The starting design is a nanobody (VHH) against a colicin from Pseudomonadota, and it meets the target with all three CDR loops. The target sequence may represent just one domain of the protein.

Target: MIFVTGLPDWLVACFRIALLGEIYQNIRAIAVGYSEGSELLIRYYLDREPTDFDRESAEIVITNLEAAITEVRLSKVDVECIYTSDLQRDLPPLSGFIYARREIS

Starting nanobody: EVQLVESGGGLVQPGGSLRLSCAASGFSLHIYAMSWVRQAPGKGLEWVSYIFGTGFSTNYADSVKGRFTISRDNSKNTLYLQMNSLRAEDTASYYCARLSYYYNTFDVWGQGTLVTVSS

Predicted starting complex, target first:
Amino acid sequence: MIFVTGLPDWLVACFRIALLGEIYQNIRAIAVGYSEGSELLIRYYLDREPTDFDRESAEIVITNLEAAITEVRLSKVDVECIYTSDLQRDLPPLSGFIYARREIS
Amino acid sequence: EVQLVESGGGLVQPGGSLRLSCAASGFSLHIYAMSWVRQAPGKGLEWVSYIFGTGFSTNYADSVKGRFTISRDNSKNTLYLQMNSLRAEDTASYYCARLSYYYNTFDVWGQGTLVTVSS
């Protein structure tokens, strides 16, 4: 799977809306992969092992995102929630991050 | 430092099986797309398989579909390639490689492990 480098401005704007009220303490960062075939992957980097809460929260963001998108049809939307202790600067950004919490090194 | 180290290659008869391992250090391999790539003697690199995400997707070259299985064990930070029904044309040095999403290229390579399939 090959993601484009960078996120289109329209997609960033949609995520801004979709994420209102949906950020919580355990989210270290959210990376988005976007392909030329209009496939989307939303990756949550968490500071603990994923639970049903995290997966449900991500599904709410997908719902909000799809409601915000009006002119572009996405061919595939997936989410994955990943626990990692890797340094934030070493986390793969895919096409780009849309959220990163402040972390004290 | 970031490293990939392959092992498990060797000599095997046609129809046989081998399991290759790739131990990763210096990074968590489950947050990257990982691939197996092979190079037959005197030939160029041939992509074999990849695994992406926490089991999000796997994919295989047509030449190995149904015979090879890519997997990983996150607790051991190790990538595997199970190779069944081996053929003479599978003879190659096998490399594991990490994809850099920023550059869309493989940015870390192992040194390879040789698989020889001969009767």

Numbering runs sequentially along each chain, without an antibody scheme. In CDR1, Ser28 hydrogen-bonds to target Asp86, His30 and Tyr32 bond to the target backbone, and Ile31 and Tyr32 lie against target Pro92. CDR2 sets Phe52 on target Phe3 and Leu41, with Thr54 by target Glu80 and Ile82. From CDR3, Tyr101 and Asn104 also reach target Phe3. All structures and outcomes here are computed estimates of the interface and its quality, with no experiment behind them. Each variant is built on, and compared with, the best design so far, called the reference.

The first variant combines Tyr50 to Gln, Phe52 to Glu, Phe56 to Tyr and Asn104 to Ile. Predicted binding is greatly reduced, and the nanobody has no reliable placement from which to read new contacts. In the reference, Tyr50 and Asn104 hydrogen-bond to the backbone of target Met1 and Phe3 respectively, while Phe56 makes no steady contact. Putting a carboxylate where Phe52 meets hydrophobic side chains is a plausible cost, though the substitutions cannot be separated.

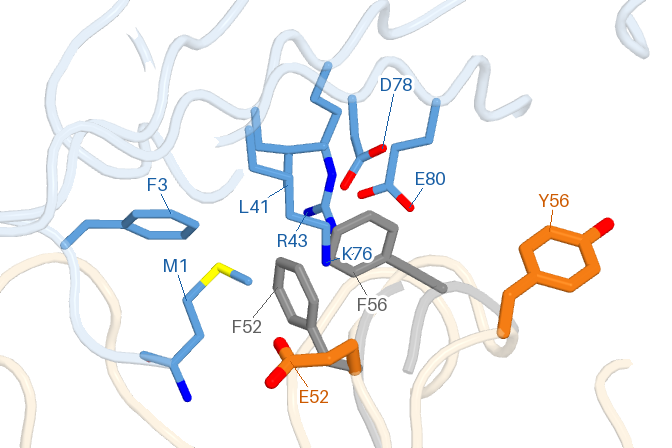
Phe52 to Glu and Phe56 to Tyr laid onto the reference pose, with old side chains gray, new ones orange and target residues, including Phe3, Leu41 and Glu80, blue. Each close-up shows one of several predicted models, with close polar atoms joined by dashes; the text counts only contacts that most of the models share.

Gly53 to Ala, made alone, sends computed binding sharply down. The glycine only grazes target Arg43 and Glu80, and the alanine variant gives no dependable structure. Such light contacts do not explain the loss. Glycine allows backbone angles that other residues disfavor, so the shape of CDR2 may be involved.

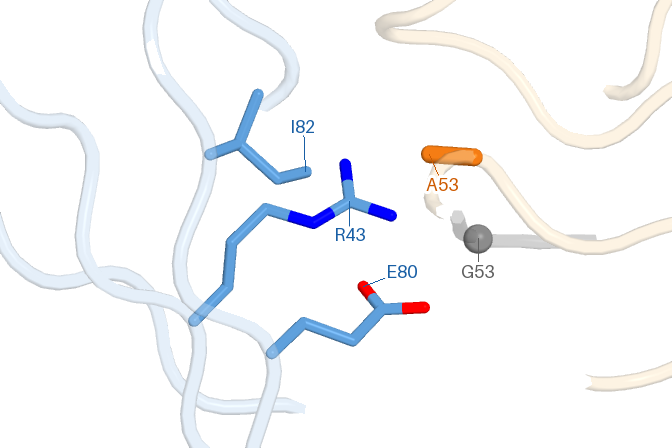
Gly53 to Ala beside target Arg43, Glu80 and Ile82.

With Ile31 to Leu, predicted binding is essentially unchanged. The backbone hydrogen bond to target Arg43 survives, as does packing against Pro92, while the side chain trades target Asp86 for Tyr45 and Ile82. The site appears to accept either branching pattern in an aliphatic side chain of this size. The reference keeps isoleucine.

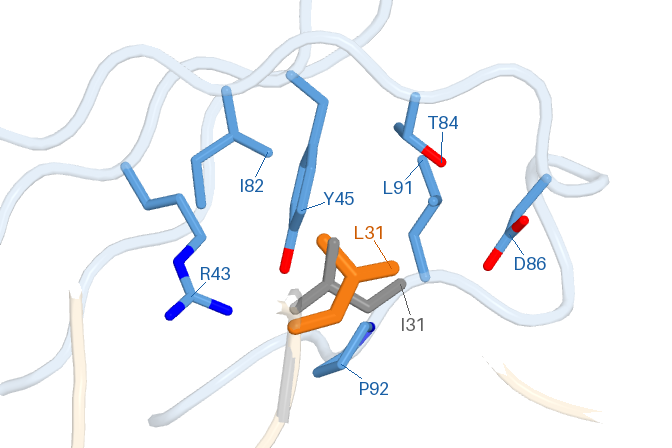
Ile31 to Leu among target Arg43, Tyr45, Ile82, Asp86 and Pro92.

Changing Phe52 to Ser makes the modelled interaction much weaker. The phenyl ring rests on target Phe3 and Leu41, and without it no convincing complex emerges. Serine is probably too small and polar to cover that hydrophobic patch. This single substitution also supports the suspicion about glutamate at the same position.

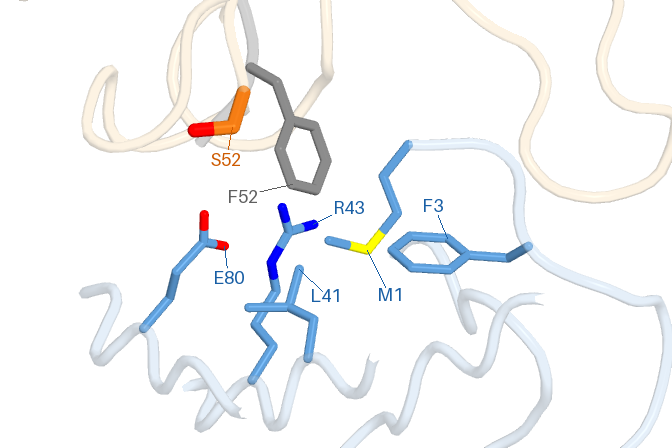
Phe52 to Ser facing target Phe3, Leu41 and Arg43.

Ile31 to Tyr is expected to hurt badly. Isoleucine lies against target Asp86 and Pro92 with its backbone bonded to Arg43, whereas the tyrosine variant cannot be placed with confidence. Since leucine is tolerated, a reasonable inference is that the long, rigid phenol does not fit the available space.

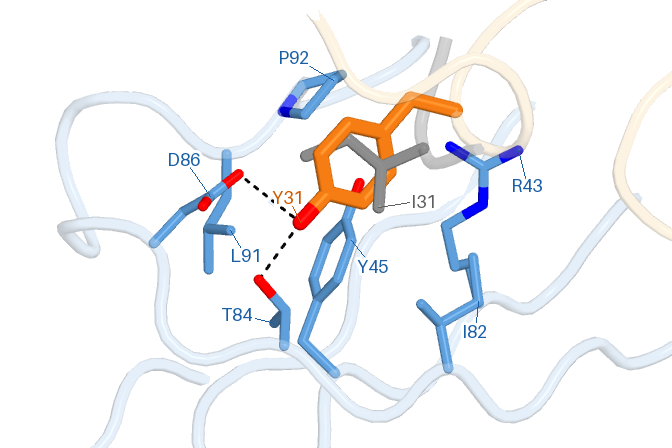
Ile31 to Tyr with target Arg43, Tyr45, Asp86 and Pro92.

The next variant carries His30 to Leu, Tyr50 to Trp, Tyr101 to Asn and Tyr102 to Arg. The modelled interface deteriorates severely, leaving its geometry uncertain. In the reference, His30 and Tyr50 bond to the backbone of target Tyr83 and Met1, Tyr101 covers target Phe3 and Leu94, and Tyr102 just brushes target Thr5. Leucine has no side-chain group for hydrogen bonding and asparagine offers little hydrophobic surface, so several losses may add up.

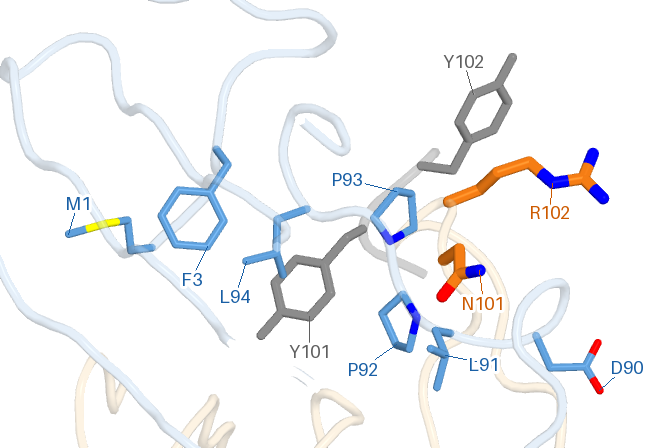
Tyr101 to Asn and Tyr102 to Arg near target Phe3, Pro92, Pro93 and Leu94.

For Tyr101 to Arg alone, computed binding goes down steeply. No trustworthy arrangement replaces the one in which tyrosine lies on target Phe3 and Leu94. Arginine is large too, so size seems insufficient: this nonpolar surface probably suits an uncharged ring better than a flexible chain ending in a charge.

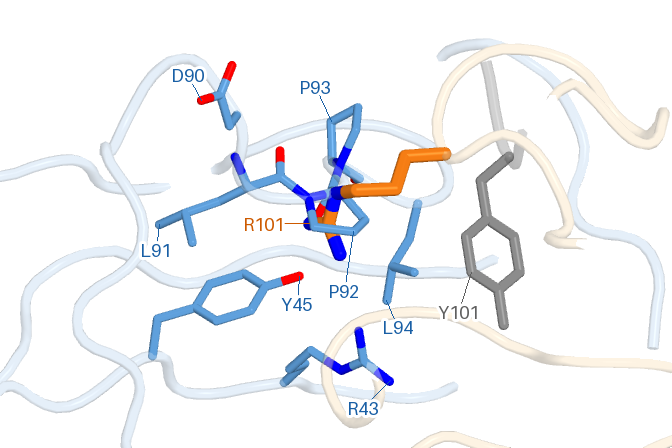
Tyr101 to Arg laid onto the reference pose, with target Arg43, Tyr45 and Asp90 through Leu94.

Together, Ser28 to Lys, Thr54 to Leu, Phe56 to His and Leu99 to Phe greatly reduce predicted binding. Phe56 and Leu99 have no consistent target partner, but Ser28 bonds to target Asp86 through both backbone and side chain. Thr54 touches target Ile82 and bonds through its backbone to Glu80. Longer side chains could disturb either spot, although without a reliable structure the cause stays open.

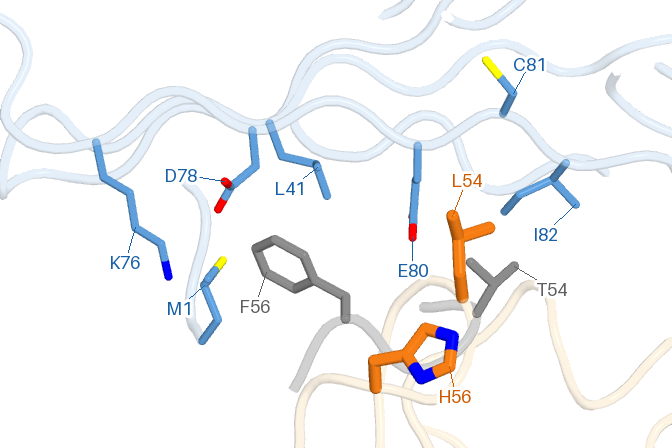
Thr54 to Leu and Phe56 to His laid onto the reference pose, near target Leu41, Glu80 and Ile82.

Another combination takes Ser28 to Arg, Tyr50 to Asn, Thr54 to Leu and Tyr102 to Phe. The modelled interaction gets far weaker, with no well-defined complex. Like the previous variant, it removes the serine hydroxyl facing target Asp86 and enlarges position 54. Asn50 may also be too short to reach target Met1, while Tyr102 has little contact to lose. None can be blamed individually.

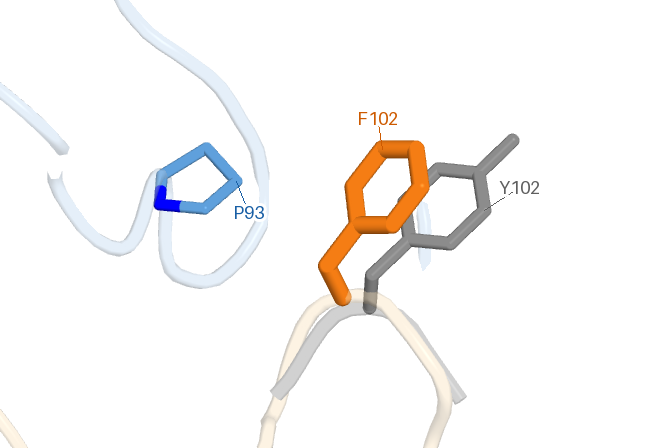
Tyr102 to Phe laid onto the reference pose beside target Pro93.

His30 to Asn, Tyr32 to Trp, Tyr102 to Asn and Tyr103 to Gln come next, all in one variant. Predicted binding is improved, and this becomes the reference. Where Tyr102 only skimmed target Thr5, Asn102 hydrogen-bonds to it, packs against target Phe3 and forms a backbone-to-backbone hydrogen bond with that residue. Gln103 also meets Phe3, whereas Tyr103 had no steady contact. Smaller side chains may let CDR3 lie closer to the target's N-terminal segment.

CDR1 changes as well. Asn30 gives up the bond to the backbone of target Tyr83, and Trp32 loses the one to Asp90 while staying on Pro92. The binder's unchanged Ile31 gains packing against target Tyr45 and Ile82. With both loops affected, the credit belongs to the set.

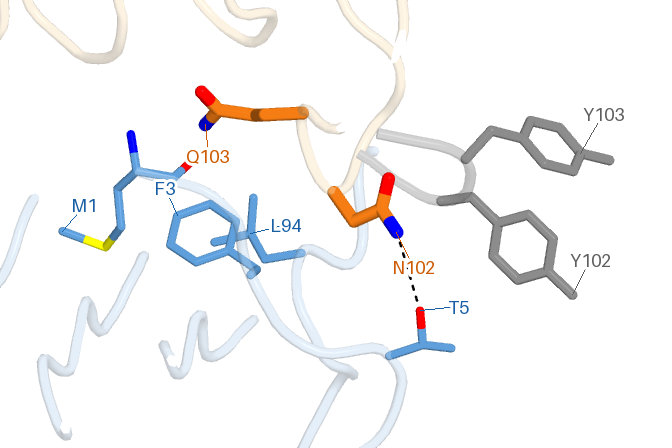
Tyr102 to Asn and Tyr103 to Gln near target Phe3 and Thr5, with the old binder laid onto the new pose.

On this new reference, Ser28 to Arg drives computed binding far down. Arginine might look like a natural partner for target Asp86, but the variant yields no credible placement. Serine already holds that carboxylate at short range with its hydroxyl and backbone, and this compact geometry apparently counts for more than an opposite charge.

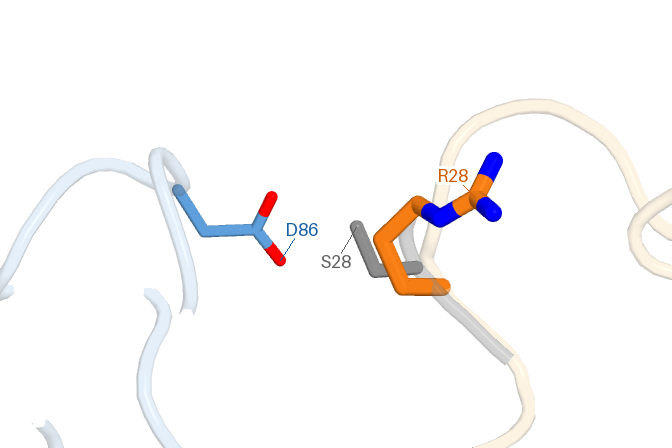
Ser28 to Arg beside target Asp86.

Asn30 to His, Trp32 to Tyr and Gln103 to Tyr restore starting residues, here alongside Ser100 to Gly. The modelled interface deteriorates greatly, and the new contacts are unresolved. The substitutions alter the side chains on target Pro92 and Phe3. Ser100 has no regular target contact, but glycine could loosen CDR3. Asn102 is still present, so it does not sustain the earlier gain in every setting.

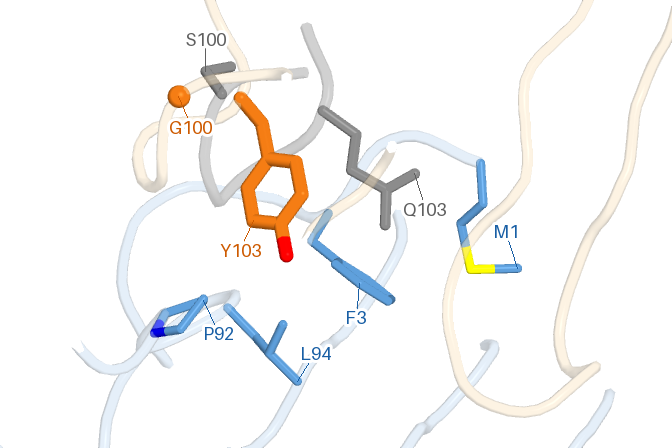
Gln103 to Tyr and Ser100 to Gly with target Met1, Phe3, Pro92 and Leu94.

With Gly53 to Ala, Thr54 to Ser, Gln103 to Tyr and Asn104 to Asp, predicted binding is reduced. Several contacts nevertheless appear: the Ala53 backbone and Ser54 side chain bond to target Glu80, Tyr103 stays on target Phe3 and bonds to Arg43, and Asp104 packs against target Ile2, which Asn104 hardly reached. Asn30 also bonds to the backbone of target Tyr83.

Against that, Ser28 loses its backbone bond to target Asp86, Ile31 leaves target Ile82, and Phe52 exchanges target Phe3 for Met1. The added hydrogen bonds, which must compete with water, may not repay the disturbance to existing contacts.

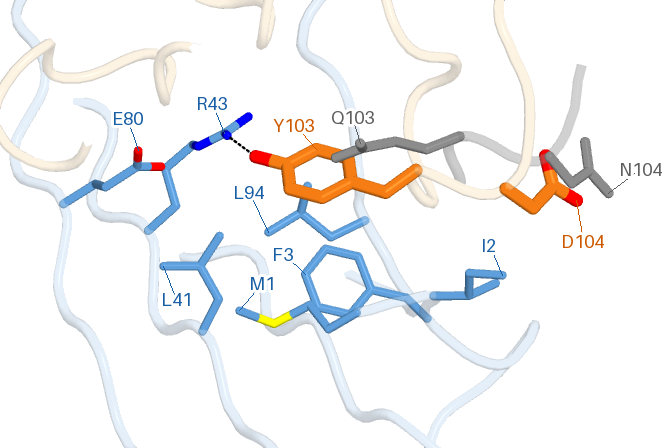
Gln103 to Tyr and Asn104 to Asp near target Ile2, Phe3 and Arg43.

Ile31 to Thr leaves the modelled interaction much weaker. Threonine keeps the backbone bond to target Arg43 and still touches Tyr45, Ile82 and Pro92, but loses Asp86, and the binder's Gln103 comes off target Phe3. These modest shifts only partly explain so large an effect. A smaller side chain that brings a hydroxyl among nonpolar neighbors is a likely additional cost.

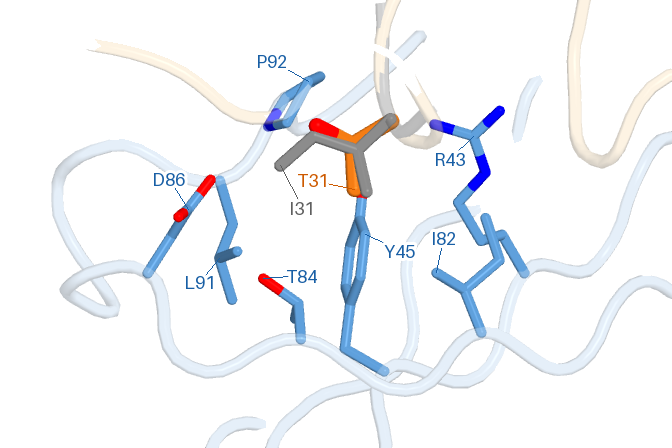
Ile31 to Thr among target Tyr45, Ile82, Asp86 and Pro92.

Gly53 to Ala, now tried alone on the current reference, is again expected to hurt severely. The glycine still makes only glancing contact with target Arg43 and Glu80, and the variant has no settled position. Alanine did bond to Glu80 when Ser54, Tyr103 and Asp104 accompanied it, so its cost may depend on the surrounding residues.

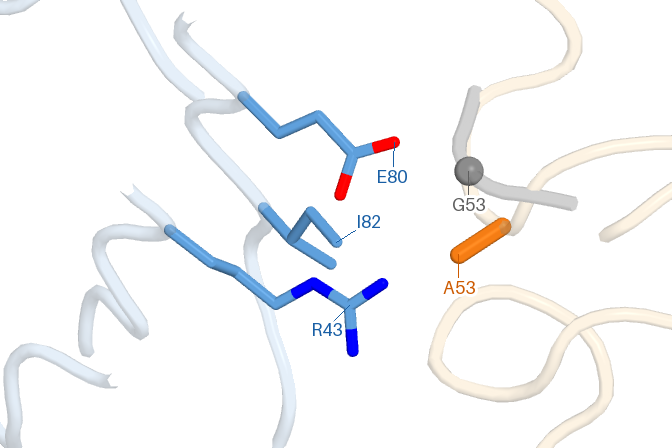
Gly53 to Ala with target Arg43, Glu80 and Ile82.

Combining Ala33 to Pro, Phe52 to Tyr, Asn102 to Tyr and Asn104 to Gly lowers computed binding by a wide margin. No dependable complex remains to inspect. The variant replaces the asparagine bonded to target Phe3 and Thr5, and adds a hydroxyl to the ring lying on target Phe3, Leu41 and Arg43. Positions 33 and 104 have little or no contact, but proline and glycine could reshape their loops. Any of these may contribute.

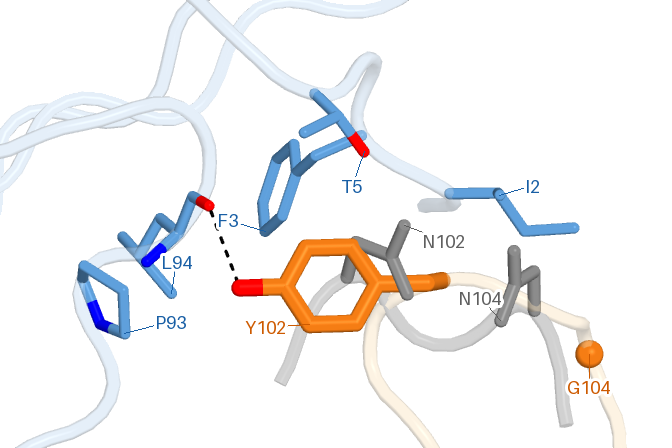
Asn102 to Tyr and Asn104 to Gly near target Ile2, Phe3 and Thr5.

When Ile31 to Leu is made on the current reference, the modelled interface improves, and the substitution is kept. Leucine retains the backbone bond to target Arg43 and packing on Ile82 and Pro92, while exchanging Tyr45 and Asp86 for Thr84. The binder's Ser28 loses its backbone bond to Asp86 but keeps the side-chain one. The contacts alone do not explain the gain. Since the same substitution was neutral in the starting design, its value appears to depend on the intervening loop changes.

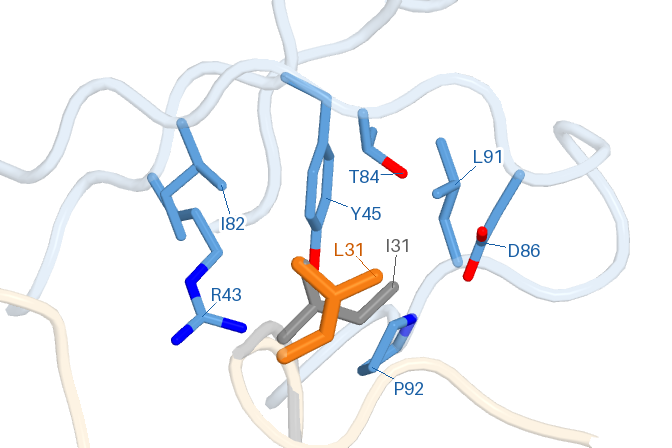
Ile31 to Leu among target Arg43, Ile82, Thr84 and Pro92.

That variant is the best overall, carrying His30 to Asn, Ile31 to Leu, Tyr32 to Trp, Tyr102 to Asn and Tyr103 to Gln. Its predicted binding is greatly improved over the start, although confidence in the modelled interface is only moderate.

Final nanobody: EVQLVESGGGLVQPGGSLRLSCAASGFSLNLWAMSWVRQAPGKGLEWVSYIFGTGFSTNYADSVKGRFTISRDNSKNTLYLQMNSLRAEDTASYYCARLSYNQNTFDVWGQGTLVTVSS

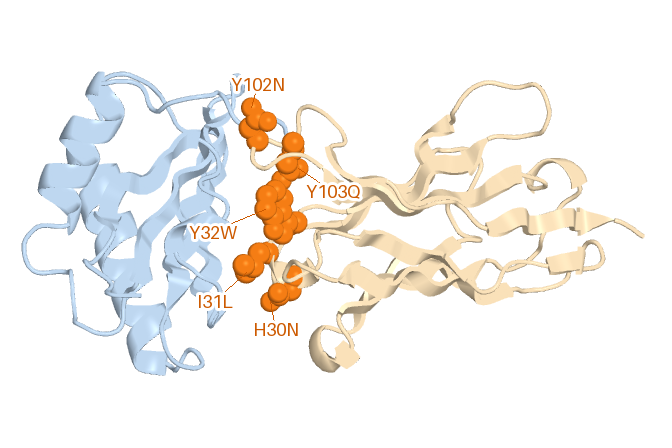
The whole final complex, with the target pale blue, the binder pale orange and side chains that differ from the start as orange spheres.

Against this target, the predictions favor hydrophobic packing supported by compact hydrogen-bonding residues. Binder position 31 does best with a medium aliphatic side chain, leucine in the final setting, against target Ile82, Thr84 and Pro92, with its backbone bonded to Arg43. Aromatic rings cover the other nonpolar patches: Phe52 on target Phe3 and Leu41, Trp32 on target Pro92, and Tyr101 along target Pro92 to Leu94. Around them, the favored design keeps Ser28 at target Asp86, glycine at 53, and the Thr54 backbone bonded to target Glu80. Asn102 and Gln103 engage the target's N-terminal segment, though their support comes as a package with Asn30 and Trp32.

The predictions argue against arginine at 28 or 101, tyrosine or threonine at 31, a small polar residue at 52, and alanine at 53. They also suggest caution about gaining hydrogen bonds at the expense of established packing.